The starting design was an 84-residue helical minibinder that the calculation could not place on its target with any confidence. That target was profilin, an actin-binding protein, from Dictyostelium.

Target sequence: MQMIDAEIIKKCEYMDNEASLCFLLIKDDNIVYKSKSFLLLDSDILQFKELFTAFNQGQLLSINNAPFSVDEKDNVENNYFTGKDNNGNIIHIKETLGFIFVVIVSPDSSLKRKEILELAHNLIEVK

Starting binder sequence: MKLSKKEQKEIADQAFEILKKAKDFDDFKFRIKEKFGDEFLEYFEIIETDAFKMKKSAKKSGSDDSILRIIFMLMLAKIFNILQ

Structure prediction before any mutation:
């Protein structure tokens, strides 16, 4: 029996196909959806869960061999981290309802904390 | 003319409300021209077909207006950055 709501998958496909959003959705250490532009090694998946259980300030995440330096931003209230790579690209990492939602944006992106939290809420918490 | 990120967001929010109410892309184009004049029409003409495709796909996918608004904002921001 599938445990993932089919509506979540349809919303992911919409964001991937219509906005070319670079994102990853994980539930229980399994990829629920990986957008076409999100490059990921299988070994990278465990880093996101570990981030929420054992974070160190300035910790490096390796995403497809690209390092992101992660700063805790609002973990206590929103289970949310951000990080940057060497080019100024920003990784946003949000946990809710056992899902981990990851978005990578360019430094010029209009997607900030508010928009990422809104996407996570509407993707995962709203039917 | 160069728009701040705040100005781009405000224009995008206003244009999104027009997109929600427009019957088709010709109606959208007319309303955008009426609201913003010809200066910004070039930006919206690039995305008119895609905007209505997005609107239809949001309904099919079960996505609410919040996701559609954010995706529309991203499309416009790209266009503003290219044409400025």
């Amino acid at each position: 029996m599938q445990m993932i709501d089919a509506e979540i998958i349809k919303k992911c496909e919409y964001m991937d196909n219509e906005a070319s959003l670079c994102f990853l959705l994980i539930k229980d250490d399994n990829i629920v959806y990986k957008s076409k532009s999100f490059l990921l090694l299988d070994s990278d998946i465990l880093q996101f869960k570990e981030l929420f259980t054992a974070f160190n300030q300035g910790q490096l995440l390796s995403i497809n061999n690209a390092p992101f330096s992660v700063d805790e931003k609002d973990n206590v209230e929103n289970n949310y981290f951000t990080g940057k790579d060497n080019n100024g690209n920003i990784i946003h990492i949000k946990e809710t309802l056992g899902f981990i939602f990851v978005v990578i944006v360019s430094p010029d992106s209009s997607l900030k904390r508010k928009e990422i939290l809104e996407l996570a809420h509407n993707l995962i918490e709203v039917k | 003319m160069k728009l701040s990120k705040k100005e781009q967001k405000e224009i995008a929010d206003q244009a999104f409300e027009i997109l929600k109410k427009a019957k088709d892309f010709d109606d959208f184009k007319f309303r955008i021209k009426e609201k913003f004049g010809d200066e910004f029409l070039e930006y919206f003409e690039i995305i008119e077909t895609d905007a209505f495709k997005m609107k239809k796909s949001a309904k099919k996918s079960g996505s609410d207006d919040s996701i559609l608004r954010i995706i529309f904002m991203l499309m416009l921001a790209k266009i503003f950055n290219i044409l400025q």

All structures and outcomes described here were computed, and none was measured. Each design was made by editing the parent, the best binder up to that point, and was judged against it.

## Design 1: Lys53Glu and Ser57Met

Lys53Glu and Ser57Met, both in binder helix 3, were together disfavored by the calculation. They reversed a charge and replaced a small polar side chain with a longer nonpolar one. Neither this design nor its parent had a reliable placement, so contacts could not explain the result.

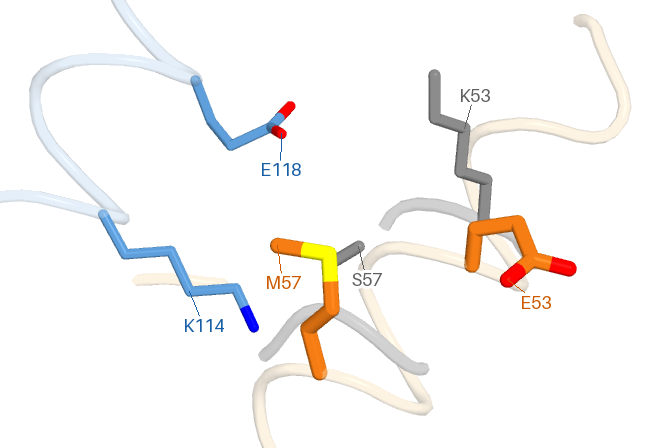
Ser57Met and Lys53Glu near target Lys114 and Glu118, with the parent laid onto the new pose, old side chains in gray, new ones in orange and target residues in blue. In every panel, a dashed line is a polar contact in that particular model; some don't hold up in repeat predictions, and the text doesn't count them.

## Design 2: Met54Trp and Ser66Pro

With Met54Trp in helix 3 and Ser66Pro in helix 4, the design was predicted to bind worse. Its position on profilin remained uncertain, leaving no basis for blaming either the bulky indole or the rigid proline. The starting design remained the parent.

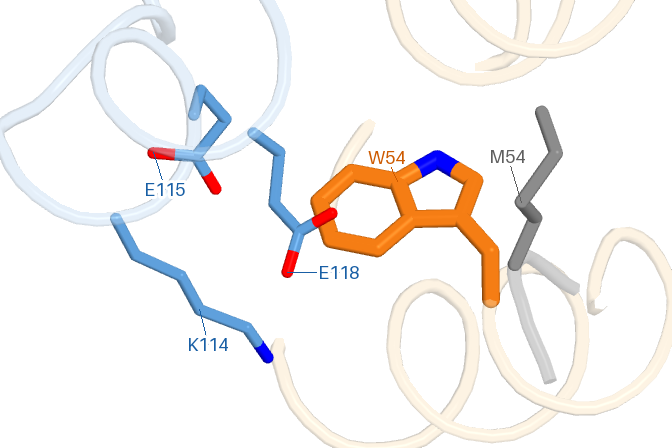
Met54Trp near target Lys114, Glu115 and Glu118, with the parent laid onto the new pose.

## Design 3: Ser57Lys

Ser57Lys, alone in helix 3, was expected to enhance affinity. The binder now took up a defined position, with Lys57 lying against target Tyr14 and Glu18 and forming a salt bridge to the glutamate. Lysine probably suited this site because its hydrocarbon stem could cover an aromatic ring while its charged tip reached a carboxylate. Neither serine nor the methionine tried earlier offered that combination. The edit was carried forward.

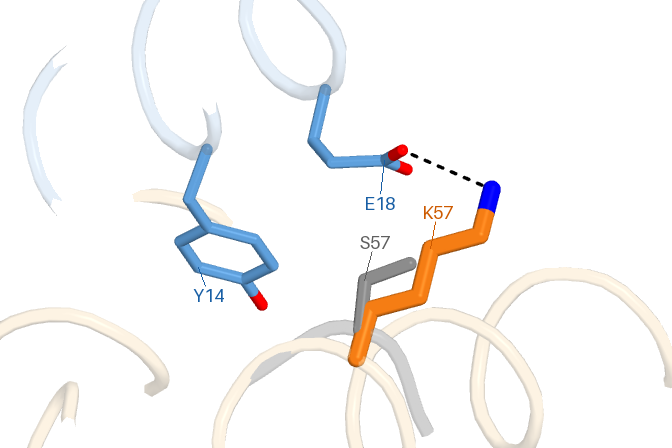
Ser57Lys with target Tyr14 and Glu18.

## Design 4: Ser66Pro

Ser66Pro, this time by itself, was predicted to be very harmful. In the parent, Ser66 of helix 4 hydrogen-bonded to target Glu118 and rested against both it and Asn122. With proline, the binder could no longer be placed reliably. Proline has neither a hydroxyl nor a backbone NH to donate, so loss of the bond was a plausible cause. Serine was retained.

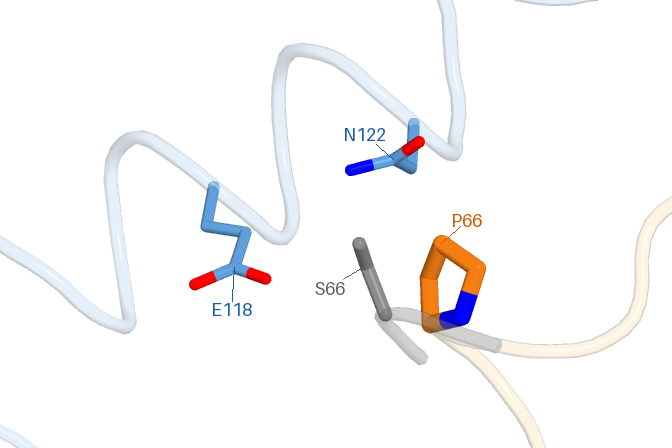
Ser66Pro near target Glu118 and Asn122, with the variant laid onto the parent's pose.

## Design 5: Lys57Asn and Ile70Ser

The calculation strongly disfavored Lys57Asn combined with Ile70Ser. Lys57 had supplied the salt bridge to target Glu18, while Ile70 of helix 4 had nestled among target Glu115, Glu118 and Leu119. The new design lacked a dependable binding position and was dropped. Removing the charge, removing the nonpolar bulk, or both could have been responsible.

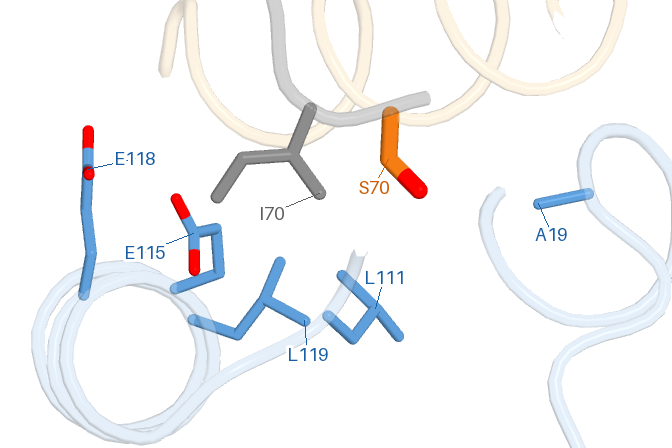
Ile70Ser near target Ala19, Leu111, Glu115, Glu118 and Leu119, with the variant laid onto the parent's pose.

## Design 6: Ile71Val and Met75Lys

Two edits in helix 4, Ile71Val and Met75Lys, gave a design predicted to bind better. Valine kept isoleucine's contacts with target Tyr14, Glu18 and Ala19 but gave up Met15. Binder Met75 had made no consistent contact, whereas Lys75 lay against target Glu18, forming a salt bridge to its side chain and a hydrogen bond to its backbone. The added charge pairing was an appealing explanation, although neither edit was tested alone. Both were kept.

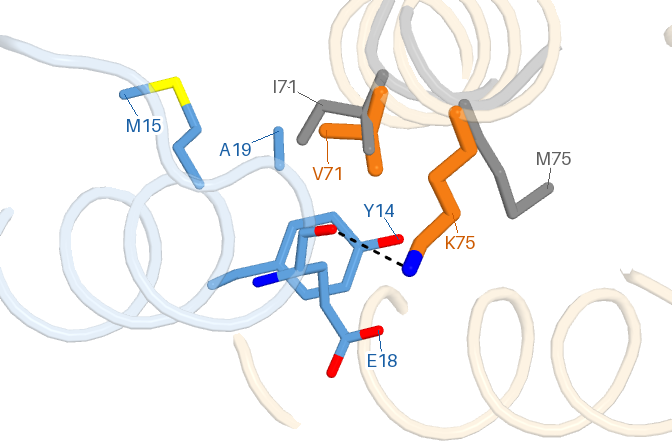
Ile71Val and Met75Lys with target Tyr14, Met15, Glu18 and Ala19.

## Design 7: Ser61Thr and Met73Lys

Ser61Thr and Met73Lys were expected to reduce affinity sharply. Ser61 in helix 3 had touched target Lys10 and Tyr14, but threonine reached only Lys10. In helix 4, Lys73 lost methionine's contact with target Ser110, while binder Val71 gained one with target Met15. Threonine's extra methyl may have fitted poorly beside the tyrosine, but its effect could not be separated from that of the new charge. The parent stood.

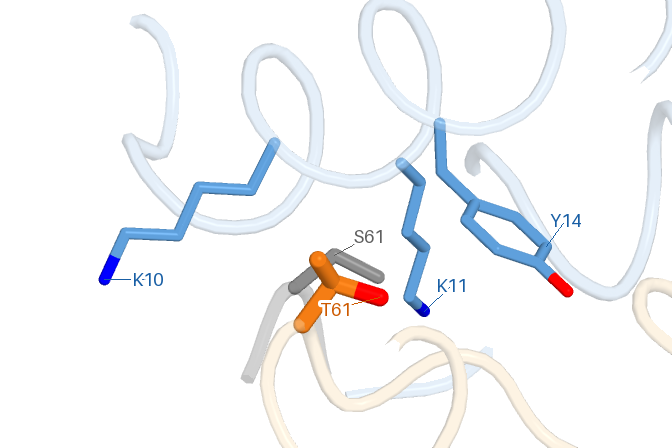
Ser61Thr with target Lys10, Lys11 and Tyr14.

## Design 8: Asp13His and Ala77Ile

The calculation favored Asp13His in helix 1 together with Ala77Ile in helix 4. The contacts did not show why. Binder position 13 had no lasting contact with profilin in either form, position 77 only grazed target Ser110 before and after, and binder Met73 lost its packing against that serine. Both edits passed into the new parent.

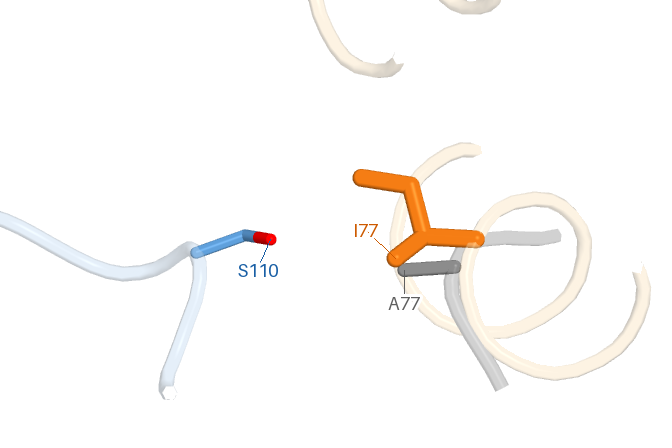
Ala77Ile with target Ser110.

## Design 9: Met54Ala and Ser61Leu

Met54Ala and Ser61Leu, both in helix 3, were predicted to be harmful. The backbone of Met54 had hydrogen-bonded to target Tyr14, and Ser61 had met target Lys10 and Tyr14, but neither replacement held a steady contact. Binder Ala58 and Ser63 also left the tyrosine, Lys57 lost its salt bridge, and binder Asp50 came near the like charge of target Glu18. New contacts from binder Asp64 to target Asn122 and Val126 apparently did not make up for the loosening along helix 3. The edits were discarded.

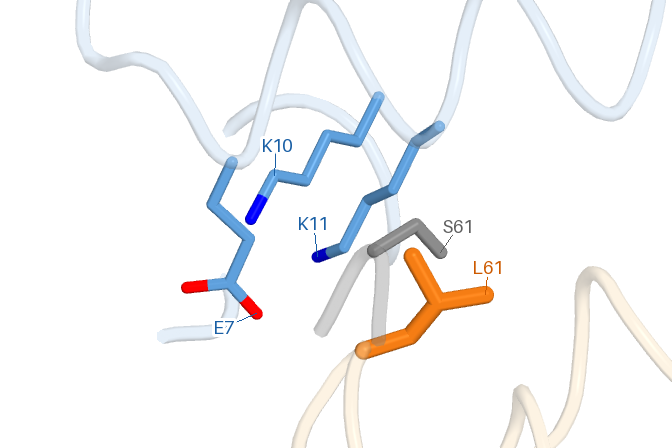
Ser61Leu near target Glu7, Lys10 and Lys11, with the parent laid onto the new pose.

## Design 10: Ser66Gly and Ile70Gln

A design carrying Ser66Gly and Ile70Gln in helix 4 was predicted to bind much worse. Glycine lost the hydrogen bond to target Glu118 and merely brushed Asn122. Gln70 made its own bond to that glutamate and still touched target Glu115 and Leu119. Elsewhere, binder Lys5 lost its bond to the backbone of target Asp108, and binder Lys75 its packing on target Glu18. Glycine's flexibility or a polar amide beside the target's leucine may have outweighed the replacement bond. Neither edit was kept.

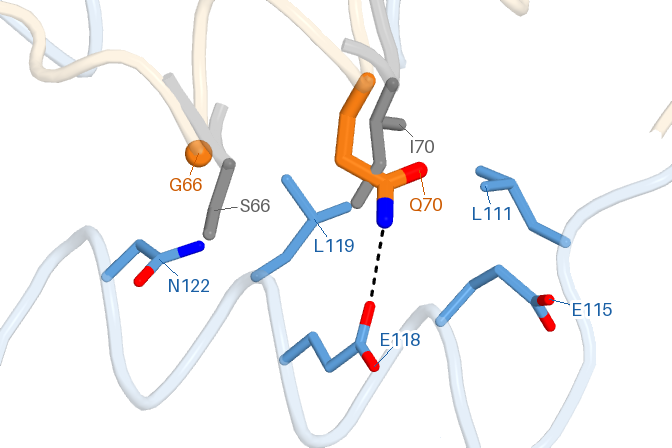
Ile70Gln and Ser66Gly with target Leu111, Glu115, Glu118, Leu119 and Asn122.

## Design 11: Arg69Phe and Val71Asn

Arg69Phe and Val71Asn, also in helix 4, were heavily disfavored by the calculation. Arg69 had formed a salt bridge with target Glu118, and Val71 had sat against target Tyr14, Glu18 and Ala19. The binder now docked differently, with Phe69 skimming target Tyr14 and Asn71 touching target Glu118 and bonding to Asn122. The shift suggested that the charge pair, the nonpolar contact or both had helped to orient the helix. The parent was unchanged.

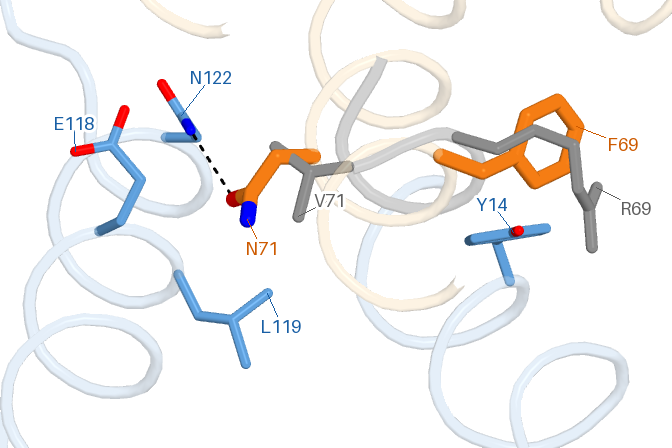
Val71Asn and Arg69Phe near target Tyr14, Glu118, Leu119 and Asn122, with the parent laid onto the new pose.

## Design 12: Met54Gln and Ser61Val

A large loss of affinity was expected from Met54Gln with Ser61Val. Gln54 touched and hydrogen-bonded to target Tyr14 and Glu18, where methionine had offered only a backbone bond. However, Val61 traded target Lys10 and Tyr14 for Lys11, which binder Ile67 now also touched. As in Design 9, binder Ala58 and Ser63 left the tyrosine and Asp50 approached target Glu18. The close fit of helix 3 seemed to matter more than extra hydrogen bonds, and the design was set aside.

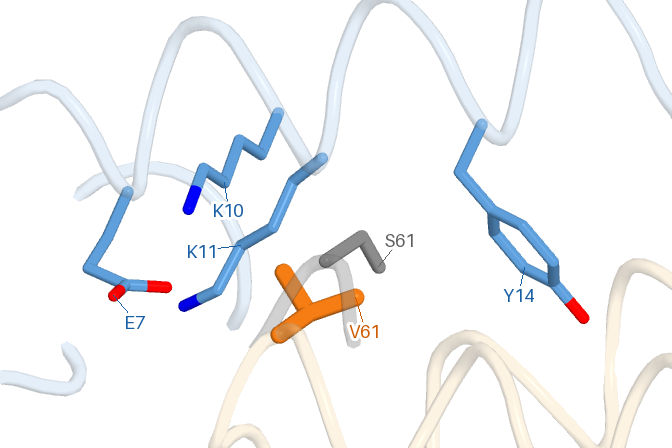
Ser61Val with target Glu7, Lys10, Lys11 and Tyr14.

## Design 13: Lys5Glu and Ser66His

Lys5Glu in helix 1 and Ser66His in helix 4 were jointly predicted to be helpful. Lys5 had touched target Asp108 and bonded to its backbone, whereas Glu5 formed a salt bridge with target Lys112. His66 preserved serine's hydrogen bond to target Glu118 and its contacts with Glu118 and Asn122, consistent with histidine also being a donor. The gain could have come from the new charge pair, the broader ring or both. This design became the parent.

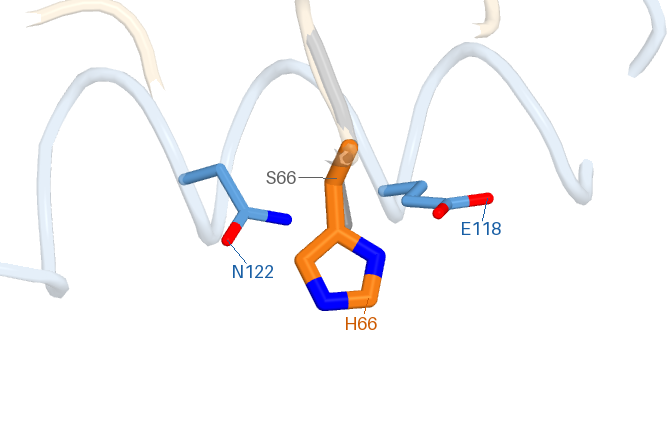
Ser66His with target Glu118 and Asn122.

## Design 14: Asp64Glu and Met73Leu

Asp64Glu and Met73Leu were expected to reduce affinity greatly. Asp64, in the loop between binder helices 3 and 4, had rested on target Asn122, while binder Met73 had only glancing contact with target Ser110 and Glu115. After these conservative changes, no trustworthy placement remained. The modest parent contacts did not account for so large an effect. Both edits were dropped.

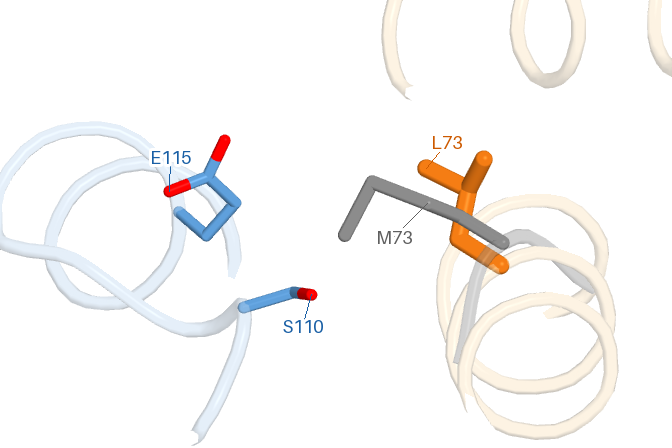
Met73Leu near target Ser110 and Glu115, with the variant laid onto the parent's pose.

## Design 15: Ser61Leu and Met73Leu

Pairing Ser61Leu with Met73Leu gave a design predicted to bind far worse. Ser61 had fitted against target Lys10 and Tyr14, and the edited binder had no well-defined position. Crowding at position 61 would agree with the earlier threonine, leucine and valine designs. Yet Met73Leu was also present when Design 14 lost its placement, so either edit could have been at fault. The parent was retained.

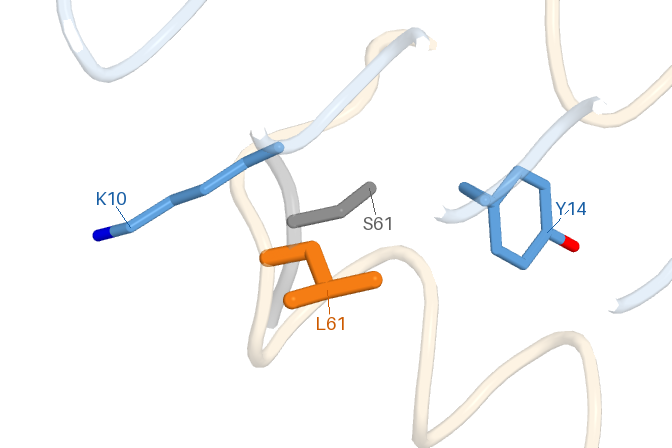
Ser61Leu with target Lys10 and Tyr14.

## Design 16: Ser63Ile

The single loop edit Ser63Ile was disfavored by the calculation. Isoleucine kept serine's contact with target Tyr14 and added Lys11, and binder Leu68 also reached the tyrosine. In exchange, binder Lys57 came off that residue, and binder Ser61 lost both target Lys10 and Tyr14. The larger side chain probably made room for itself at the expense of helix 3, and it was not adopted.

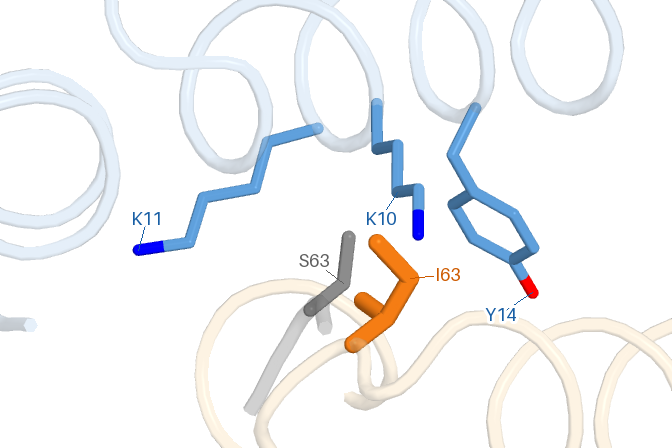
Ser63Ile with target Lys10, Lys11 and Tyr14.

## Design 17: His66Pro

His66Pro was predicted to do severe harm. Proline still touched target Asn122 but lost histidine's hydrogen bond and packing with target Glu118. Binder Asp64 also parted from target Asn122, while binder Leu68 gained contact with target Tyr14. Together with Designs 4 and 10, this suggested that position 66 needed a donor for the glutamate, though proline's backbone constraint may also have contributed. Histidine stayed.

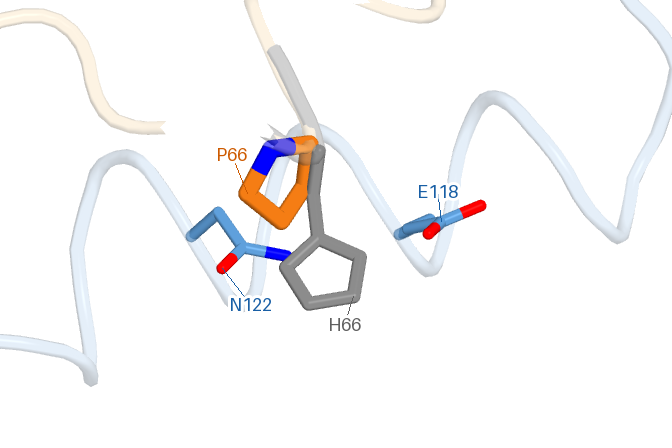
His66Pro with target Glu118 and Asn122.

## Design 18: Ser63Ile and Asp64Glu

The calculation strongly disfavored the neighboring loop edits Ser63Ile and Asp64Glu. Ile63 again met target Lys11 and Tyr14, with the same losses at binder Lys57 and Ser61 as in Design 16. Glu64 touched target Val126 in place of Asn122. The penalty was larger than for Ser63Ile alone, suggesting that the longer acid fitted less well, at least beside isoleucine. Neither edit was carried forward.

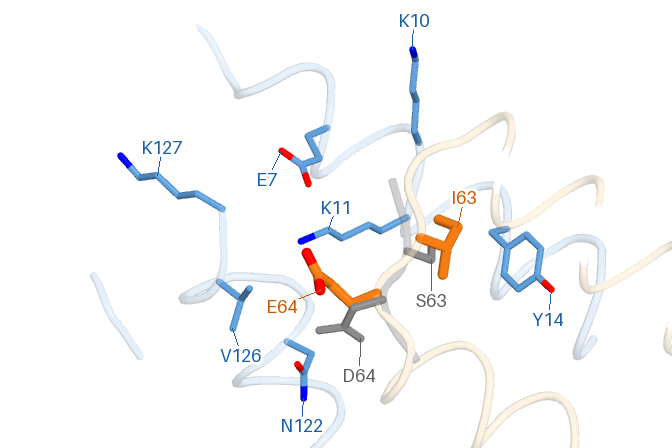
Asp64Glu and Ser63Ile with target Glu7, Lys10, Lys11, Tyr14, Asn122, Val126 and Lys127.

## The resulting binder

Design 13 was the best overall, carrying Lys5Glu, Asp13His, Ser57Lys, Ser66His, Ile71Val, Met75Lys and Ala77Ile. It was predicted to bind far better than the starting design, through a confidently modelled interface.

Final binder sequence: MKLSEKEQKEIAHQAFEILKKAKDFDDFKFRIKEKFGDEFLEYFEIIETDAFKMKKKAKKSGSDDHILRIVFMLKLIKIFNILQ

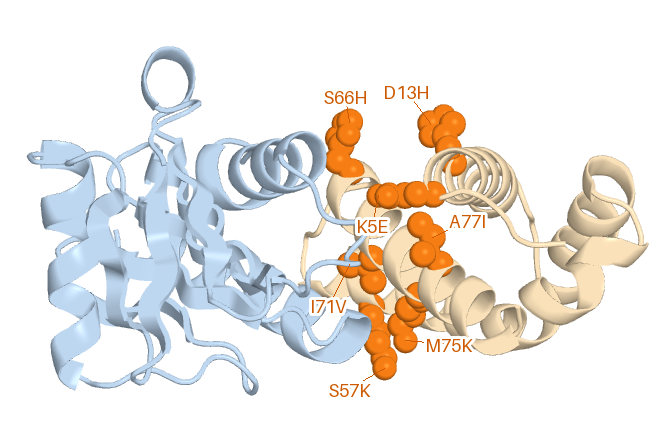
The whole final complex, with the target in pale blue, the binder in pale orange and side chains that differ from the start as orange spheres.

The predictions favored a binder that surrounded target Tyr14 closely and met the nearby Glu18 with positive charge. Binder Lys57 did both and was the only improvement isolated as a single edit. Binder Lys75 also reached the glutamate, while Ala58, Ser61, Ser63, Ile67, Val71 and the backbone of Met54 gathered around the tyrosine. Small side chains were preferred at binder position 63 and probably at 61, although the latter was only ever edited alongside another position.

Around target Glu118, the favored binder offered a hydrogen-bond donor at position 66, either serine or histidine, a positive Arg69, and a nonpolar Ile70 that also reached target Leu119. At the margins, binder Asp64 met target Asn122, binder Leu74 met target Leu111, and binder Glu5 and Lys9 paired with target Lys112 and Glu115, respectively.

The clearest things to avoid were proline at binder position 66 and isoleucine's bulk at 63. On the weaker evidence of paired edits, the predictions also went against polar replacements at 70 and 71, loss of the charge at 57 or 69, a longer acid at 64, and replacement of Met73. New contacts generally brought no predicted benefit when they came at the cost of the existing fit around target Tyr14 and Glu118.